Variants of a minibinder against an ATP-binding protein from Scleractinia

The target is an ATP-binding protein, possibly a single domain of one, from Scleractinia.

Target sequence: MRKGQKYMAQEDGRVYFYFEKLGFPSGTFRQVLSKYVNGLLNTKGGMLVFGVEPRSRKIIGCDIKTRLHEDLFRLEFDNEVRTTRPTVSPSLCRFVVTRLEDFPGLSILEIKIGAGPIGEMFMNHAEQVFVVRRRQLFGPLIPQEIKDLVIAKYREEITSTCNLLSPVPKEKESQDPQVE
Starting minibinder, 64 residues: MDELFDKYDALSEADQDRFLRGAESGNPRKIARRLGFPDLSDDEQAALIIYAKFAHNRRRRRRR

Structure prediction before any mutation:
């Protein structure tokens, strides 16, 4: 990776959030983690990429020069995961720092979050729930929105299961006949 | 469905725990009926289990 190049997201339908600056571990970085890690767990997972300009997707790099700097950010990430409820499987989380080839003092931080199990709904340390819809973060959800999310998660699970099974067309029994 | 979740929230902590234990042992419909819920559809039952797990985790977090 080189400064000024376009960051190459994989064409796998994954959601990417880009942040130009890293901020302080216990400040802005922590605030971003508490929202976005939660939102990704509760939906389809995705990537947080730090050191990339969001609109152009140009690689700017962030100032992770030393092992100490990296360890401070990793600690904040580990703390966010540890304080999330229910317990997050370690297999859902990756923290990767990549140094720029042309500026060894600059790095890209990539945080990969897998989708949590469909039957689970995760809350951060502040008991907040976030979601990602149409590649945007929404939240914290109010109590009514949390109830609505439960219904949406269940319907998504049924739709996936019904597609695999196919042979039971419940739609013809429930409403107007739209089968042609 | 909102009424279902509101009814669940109105249960005592002990009855909420009974529901979760019954759901984990594979008898969620039976325990829900004992707790005063109407006959739940399969959809309503699954949604209530998800909601109950969330409510349980929230309750435990507040005890810290």
């Amino acid at each position: 990776m080189r400064k000024g190049q376009k960051y190459m997201a994989q064409e796998d339908g994954r959601v990417y959030f880009y942040f130009e600056k890293l901020g302080f571990p216990s400040g802005t970085f922590r605030q971003v983690l508490s929202k976005y890690v939660n939102g990704l767990l509760n939906t389809k997972g995705g990537m947080l990429v730090f050191g990339v300009e969001p609109r152009s997707r140009k690689i700017i790099g962030c100032d992770i020069k030393t092992r100490l700097h990296e360890d401070l950010f990793r600690l904040e990430f580990d703390n966010e995961v540890r304080t999330t409820r229910p317990t997050v499987s370690p297999s859902l989380c990756r923290f990767v720092v990549t140094r720029l080839e042309d500026f060894p003092g600059l790095s890209i931080l990539e945080i990969k979050i897998g989708a949590g199990p469909i039957g689970e709904m995760f809350m951060n340390h502040a008991e907040q729930v976030f979601v990602v819809r149409r590649r945007q973060l929404f939240g914290p959800l109010i109590p009514q929105e949390i109830k609505d999310l439960v219904i949406a998660k269940y319907r998504e699970e049924i739709t996936s299961t019904c597609n695999l099974l196919s042979p039971v067309p419940k739609e013809k029994e429930s409403q107007d006949p739209q089968v042609e | 469905m909102d009424e279902l979740f509101d009814k669940y929230d109105a249960l005592s902590e002990a009855d909420q725990d009974r529901f979760l234990r019954g759901a984990e042992s594979g008898n969620p419909r039976k325990i829900a009926r004992r707790l005063g819920f109407p006959d739940l559809s399969d959809d309503e039952q699954a949604a209530l289990i998800i909601y109950a797990k969330f409510a349980h985790n929230r309750r435990r977090r507040r005890r810290r």

Nothing described here has been made or tested in a laboratory: the structures and the binding outcomes alike are computed.

1. The first variant carries two mutations, Asp9 to Phe and Lys53 to Glu. Carrying them, the binder is predicted to bind worse than the incumbent, which at this point is the starting design. Position 9 lies in the binder's helix 1 and position 53 in its helix 4. Asp9 gives up a negative charge for a large aromatic ring, while Lys53 swaps a positive charge for a negative one. Neither the starting design nor the variant is placed reliably on the target by the model, so there are no dependable contacts with which to explain the drop. The starting design remains the incumbent.

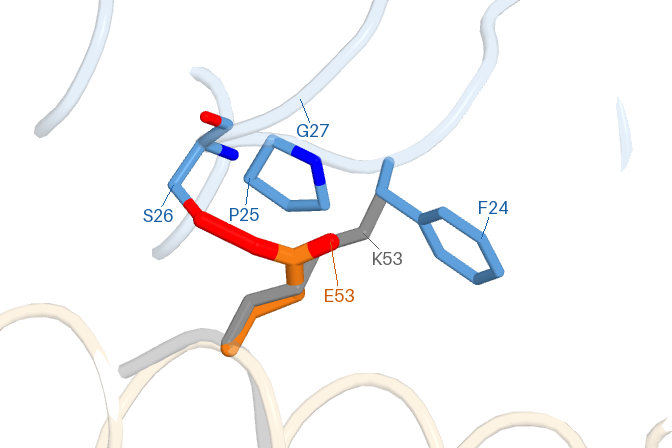
Close-up of Lys53 to Glu, with the old side chain in gray, the new one in orange and target residues Phe24, Pro25, Ser26 and Gly27 in blue. Here and below, any dashes link polar atoms that lie close in one sampled model; a bond that most other predictions lack is treated as absent in the text.

2. The next variant combines Ala46 to Gln with Arg61 to Lys. The modeled complex suggests that this pair, versus the incumbent, leaves binding to the target about the same. Both positions are in helix 4 of the binder. Ala46 becomes longer and polar; Arg61 becomes a different side chain with the same positive charge. The placement is again too uncertain to say what either residue touches. The conserved charge at position 61 may be part of why so little changes, but that is only an inference. Neither mutation is carried forward.

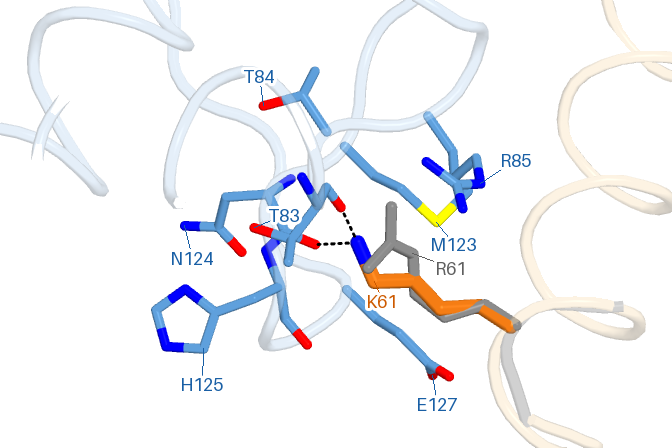
Close-up of Arg61 to Lys, with target residues including Arg85, Met123, His125 and Glu127.

3. Here Asp9 becomes Glu and Arg61 becomes Gly. Predicted binding affinity following these mutations turns out higher than the incumbent's. The model now places the binder well enough for contacts to be read. Glu9, in helix 1, keeps the negative charge of Asp9 on a longer side chain, but has no lasting contact with the target. Gly61, in helix 4, makes only slight contact with the target's Arg85. One plausible reason for the gain is that glycine removes a positive charge from the neighborhood of that arginine, although the two mutations arrive together and cannot be separated. Both are carried forward in the new incumbent.

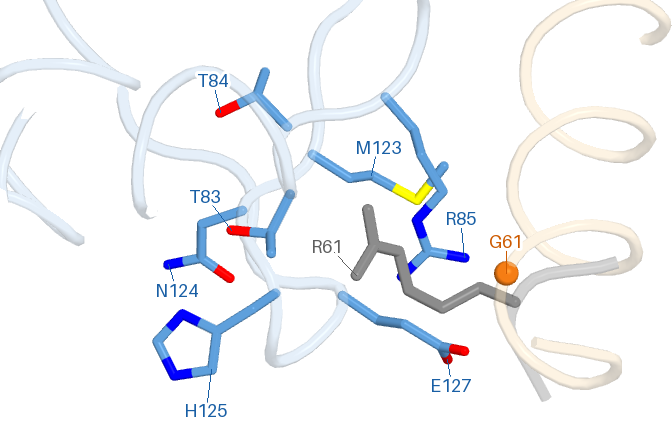
Close-up of Arg61 to Gly, with target residues including Arg85, Met123, His125 and Glu127.

4. This variant has three mutations: Asp2 to Met, Asp43 to His and Gly61 to Met. Carrying them, the binder is predicted to bind better than the incumbent. In helix 1, Asp2 had a hydrogen bond to the target's Gln144; Met2 instead packs against Gln144, Lys147, Asp148 and Ile151. In helix 4, Asp43 both packed against and hydrogen-bonded to Tyr154, whereas His43 packs against Tyr154 and Ile158. Met61 reaches Arg85, Met123, His125 and Glu127, where glycine had almost nothing. The backbones of the binder's Asn57 and Arg58 lose their hydrogen bonds to Arg85. The likeliest reason for the net gain is the greater nonpolar contact from the two methionines, though no single mutation can be credited. All three are carried forward.

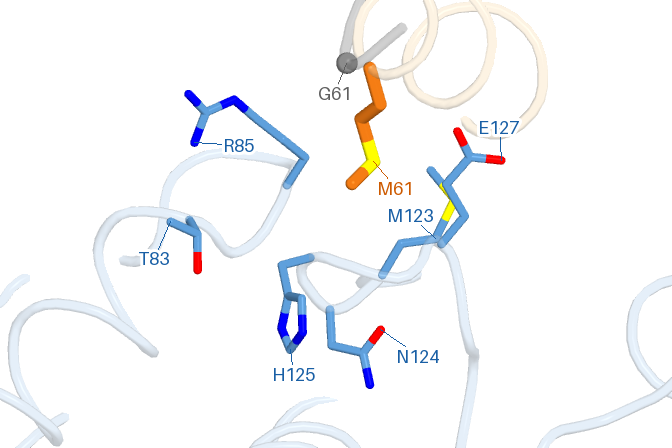
Close-up of Gly61 to Met, with target residues including Arg85, Met123, His125 and Glu127.

5. The mutations are now Ser41 to Asp, Ala46 to Pro and Asn57 to Arg. The modeled complex suggests that together, versus the incumbent, they loosen binding to the target. Position 41 is in a loop and has no lasting target contact before or after. Pro46, in helix 4, still packs against the target's Tyr154, just as Ala46 did. Arg57, also in helix 4, keeps the packing against Pro86 and adds a salt bridge with Glu120. On paper that is a gain in contacts, so the contacts do not explain the weaker prediction. The incumbent stays as it was, with Ser41, Ala46 and Asn57.

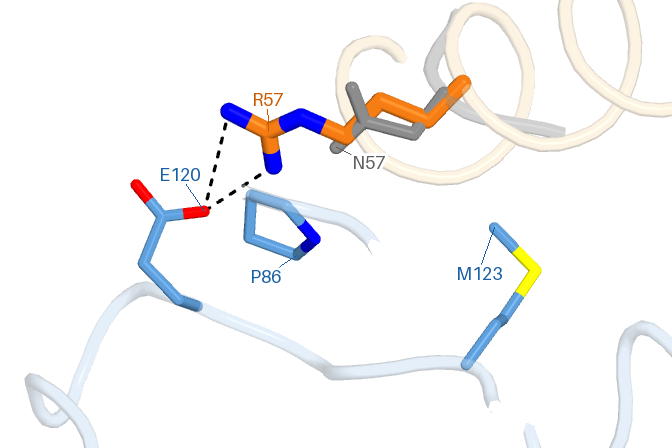
Close-up of Asn57 to Arg, with target residues Pro86, Glu120 and Met123.

6. Next come Met2 to Asn, Ile50 to Met and Met61 to Phe. Predicted binding affinity following this set turns out lower than the incumbent's. In helix 1, Met2 packed against Gln144, Lys147, Asp148 and Ile151; Asn2 keeps only a hydrogen bond to Gln144. In helix 4, Ile50 packed against Val150 and Tyr154, while Met50 packs against Gly119, Val150 and Lys153. Phe61 holds every contact Met61 had and adds Asn124. The clearest loss is at position 2, where a smaller, polar side chain offers less nonpolar surface, so that may be the cause; the other two changes cannot be cleared. None is kept.

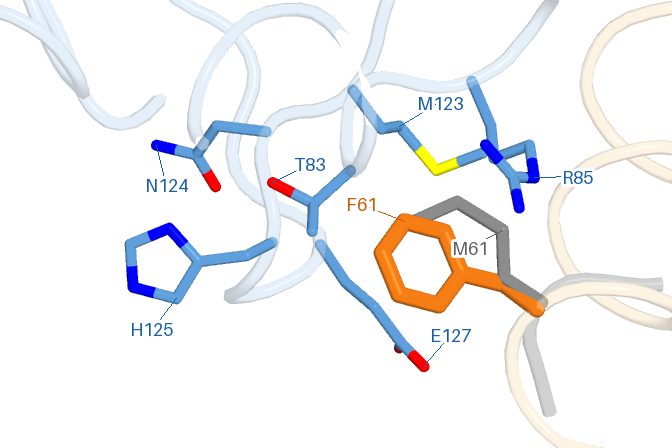
Close-up of Met61 to Phe, with target residues including Arg85, Met123, Asn124, His125 and Glu127.

7. Two helix 4 mutations are paired here, Ala46 to Pro and Ile50 to Leu. Carrying them, the binder is predicted to bind far better than the incumbent. Pro46 packs against the target's Tyr154, as Ala46 did. Leu50 retains Ile50's packing against Val150 and Tyr154 and extends it to Glu120 and Lys153. Elsewhere, the binder's Tyr51 loses its packing against Val150. The broader contact of Leu50 is the most visible candidate for the improvement, since leucine is as nonpolar as isoleucine but differently shaped. Pro46 may contribute too, although it also appeared in the weaker variant of trial 5. Both mutations are carried forward.

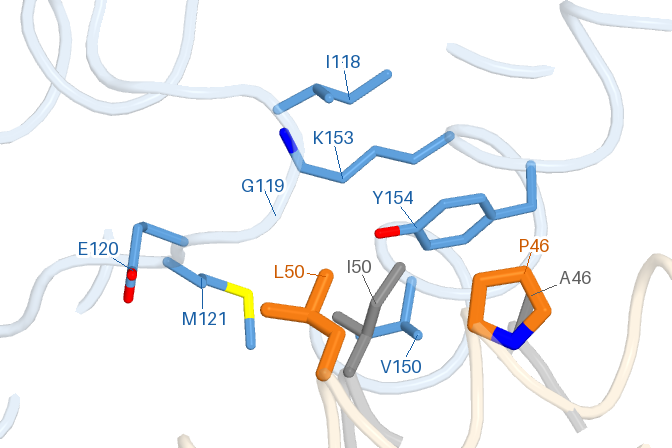
Close-up of Ile50 to Leu and Ala46 to Pro, with target residues including Glu120, Val150, Lys153 and Tyr154.

8. This variant changes Phe54 to Leu and Arg62 to Ile, both in helix 4. The modeled complex suggests that the pair, versus the incumbent, loosens binding to the target severely. In the incumbent, Phe54 packs against Met121, Met123, Val129 and Ile146, a nonpolar group on the target, and Arg62 packs against Glu127 and forms a salt bridge with it. The variant has no reliable placement, so its own contacts cannot be read. A reasonable inference is that it suffers from losing the aromatic ring, the positive charge facing Glu127, or both. Phe54 and Arg62 stay in the incumbent.

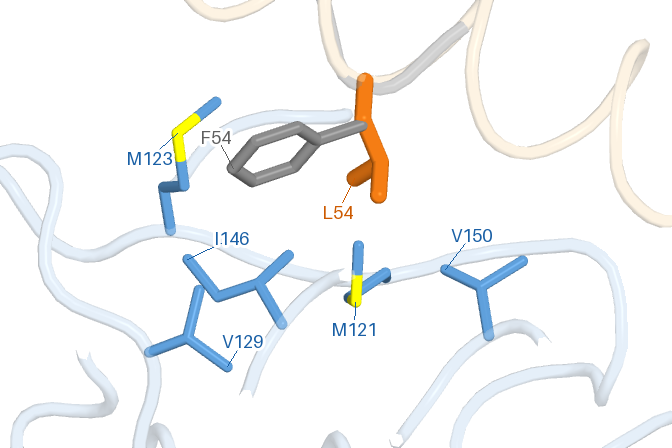
Close-up of Phe54 to Leu, the variant laid onto the earlier design's pose, with target residues including Met121, Met123, Val129 and Ile146.

9. The mutations are Phe5 to Leu, Pro28 to Ala and Glu44 to Ala. Predicted binding affinity following them turns out higher than the incumbent's. Position 5 is in helix 1, and Leu5 packs against the same target residues as Phe5 did: Lys147, Val150 and Ile151. Positions 28, in helix 3, and 44, in helix 4, have no lasting target contact in either design. Around them, the binder's Met2 gains packing against Ile151 and Tyr51 against Val150, while Leu50 loses Lys153. These small shifts may favor the variant, perhaps because the smaller Leu5 lets its neighbors settle differently, but the contacts do not settle the matter. All three mutations are carried forward.

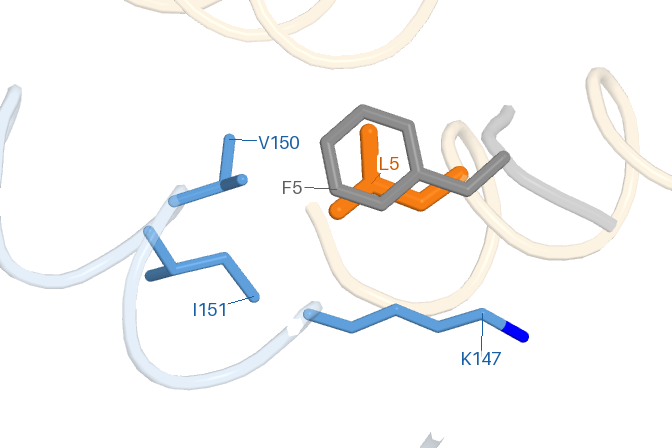
Close-up of Phe5 to Leu, with target residues Lys147, Val150 and Ile151.

10. Now Leu5 becomes Glu, Pro46 becomes Ala and Leu50 becomes Gln. Carrying these mutations, the binder is predicted to bind far worse than the incumbent. In the incumbent, Leu5 packs against Lys147, Val150 and Ile151, Pro46 against Tyr154, and Leu50 against Glu120, Met121, Val150 and Tyr154. The variant is not placed reliably, so the new side chains have no readable contacts. Putting a charged group at position 5 and a polar one at position 50, both beside nonpolar target residues, is a likely reason, though the three mutations cannot be told apart. None is kept.

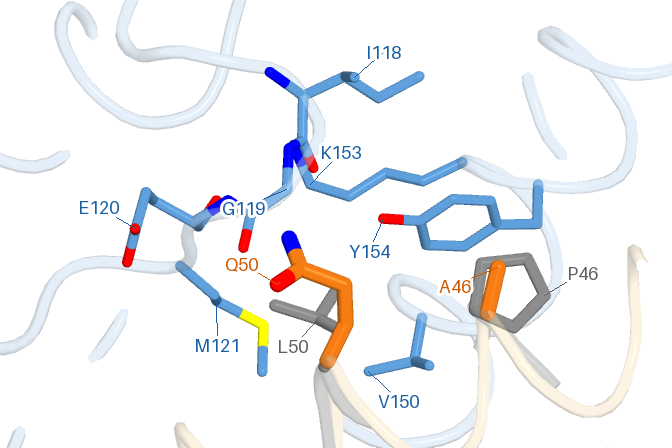
Close-up of Leu50 to Gln and Pro46 to Ala, the variant laid onto the earlier design's pose, with target residues including Glu120, Met121, Val150 and Tyr154.

11. The pair here is Lys7 to Arg and Ser25 to Leu. The modeled complex suggests that, versus the incumbent, it leaves binding to the target about the same. Lys7 is in helix 1 and Ser25 in helix 2, and neither has a lasting contact with the target, before or after mutation. Arg7 also preserves the positive charge. With both positions away from the interface, a small effect is what one would expect. The incumbent keeps Lys7 and Ser25.

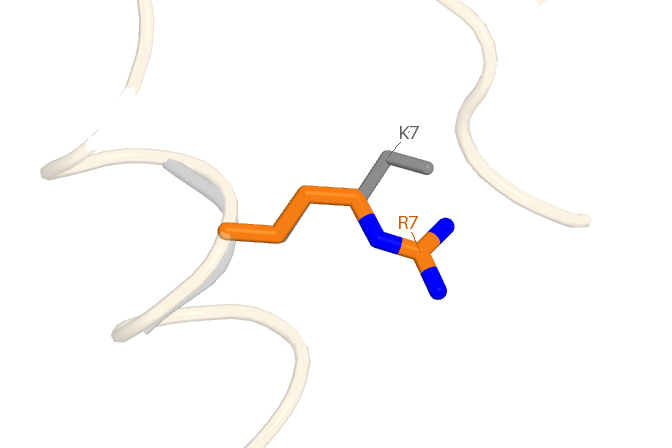
Close-up of Lys7 to Arg, where no target residue is close enough to be drawn.

12. Three contact positions change: Met2 to Asp, Leu5 to Phe and Met61 to Arg. Predicted binding affinity following these mutations turns out far lower than the incumbent's. Met2 packed against Gln144, Lys147, Asp148 and Ile151; Asp2 hydrogen-bonds to Gln144 but sits near the like-charged Asp148. Phe5 keeps all of Leu5's contacts. Met61 packed against Arg85, Met123, His125 and Glu127; Arg61 keeps His125 and Glu127 and hydrogen-bonds to the backbone of Thr83, but lies close to Arg85. Like charges facing each other at two places, along with lost nonpolar packing, probably account for much of the drop. The incumbent is unchanged.

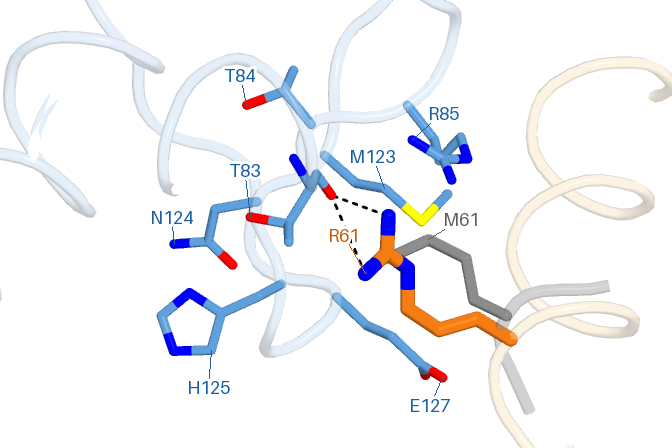
Close-up of Met61 to Arg, with target residues including Thr83, Arg85, His125 and Glu127.

13. This variant carries Met1 to Trp, Glu9 to Lys and Leu50 to Lys. Carrying them, the binder is predicted to bind far worse than the incumbent. Met1, in the loop ahead of helix 1, packs against the target's Ile151. Glu9 now forms a salt bridge with Lys147, and Leu50 packs against Glu120, Met121, Val150 and Tyr154. With no reliable placement for the variant, what replaces these contacts is unknown. Reversing the charge that pairs with Lys147 and placing another charge in Leu50's largely nonpolar surroundings are both plausible causes. None of the mutations is kept.

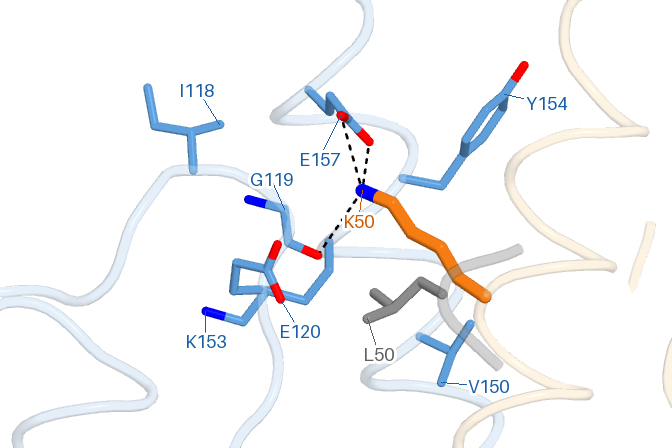
Close-up of Leu50 to Lys, with target residues including Glu120, Val150, Lys153 and Tyr154.

14. The mutations are Leu5 to Phe, His43 to Glu and Leu50 to Ala. The modeled complex suggests that together, versus the incumbent, they loosen binding to the target severely. Phe5 again packs against Lys147, Val150 and Ile151, as Leu5 does. Glu43 keeps His43's packing against Ile158 and adds a salt bridge with Arg155. Ala50 still touches Tyr154 and picks up Gly119, but loses Glu120, Met121 and Val150. The short alanine side chain, unable to fill the space leucine does, is the most visible weakness, though the others may share the blame. The incumbent stays in place.

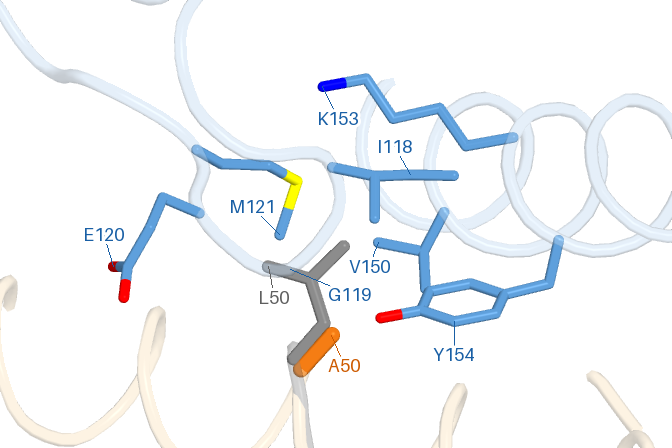
Close-up of Leu50 to Ala, with target residues including Gly119, Glu120, Met121, Val150 and Tyr154.

15. Three helix 4 positions change here: Ala47 to Val, Leu50 to Phe and Arg62 to Phe. Predicted binding affinity following these mutations turns out far lower than the incumbent's. Ala47 packs against Tyr154, Leu50 against Glu120, Met121, Val150 and Tyr154, and Arg62 against Glu127, with a salt bridge as well. The variant's placement is unreliable, so its contacts are unknown. Two bulkier side chains near Tyr154 may fit poorly, and Phe62 cannot replace the salt bridge; which matters most is unresolved. None is carried forward.

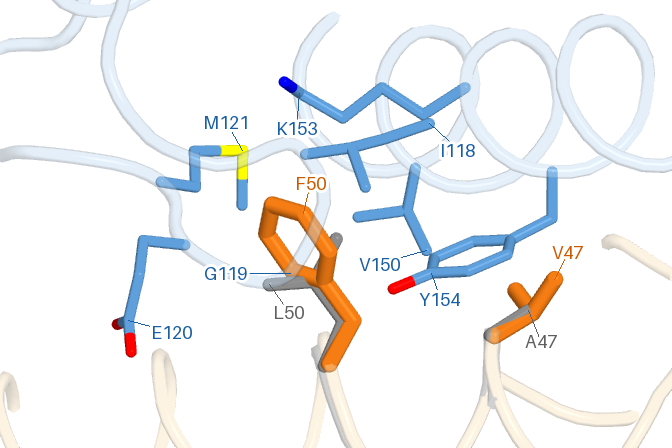
Close-up of Leu50 to Phe and Ala47 to Val, the variant laid onto the earlier design's pose, with target residues including Glu120, Met121, Val150 and Tyr154.

The best design overall is therefore the incumbent from trial 9, predicted to bind far better than the starting design.

Final minibinder: MMELLDKYEALSEADQDRFLRGAESGNARKIARRLGFPDLSDHAQPALILYAKFAHNRRRMRRR

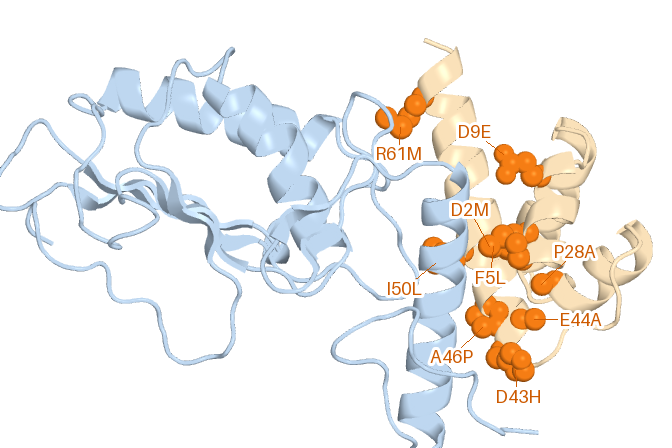
The whole final complex, with the target in pale blue, the binder in pale orange and the side chains that differ from the start as orange spheres.

What the predictions favor is a binder that meets this target with two helices, 1 and 4. Every variant combined mutations, so these lessons concern likely contributions, not proven ones.

In helix 1, positions 2 and 5 favor nonpolar side chains against Lys147, Val150 and Ile151. Methionine does best at 2, where Asn and Asp accompany weaker predictions. Leucine does best at 5, although phenylalanine makes the same contacts. Glu9, and Asp6 beside it, supply negative charge for Lys147.

In helix 4, position 50 is the most heavily tested: leucine is favored, and Gln, Lys, Ala and Phe all occur in much weaker variants. Phe54 suits the nonpolar group around Met121, Met123, Val129 and Ile146. Met61 suits the stretch from Arg85 to Glu127, where arginine risks repulsion from Arg85. Arg62 pairs with Glu127, and both nonpolar replacements accompany large losses. Proline at 46 and a small alanine at 47 sit against Tyr154, but the evidence for proline is mixed.

The things to avoid are polar or charged groups in the nonpolar contacts, charges that match their target neighbors, and the assumption that an added salt bridge guarantees a gain: Arg57 and Glu43 each form one in variants predicted to be weaker.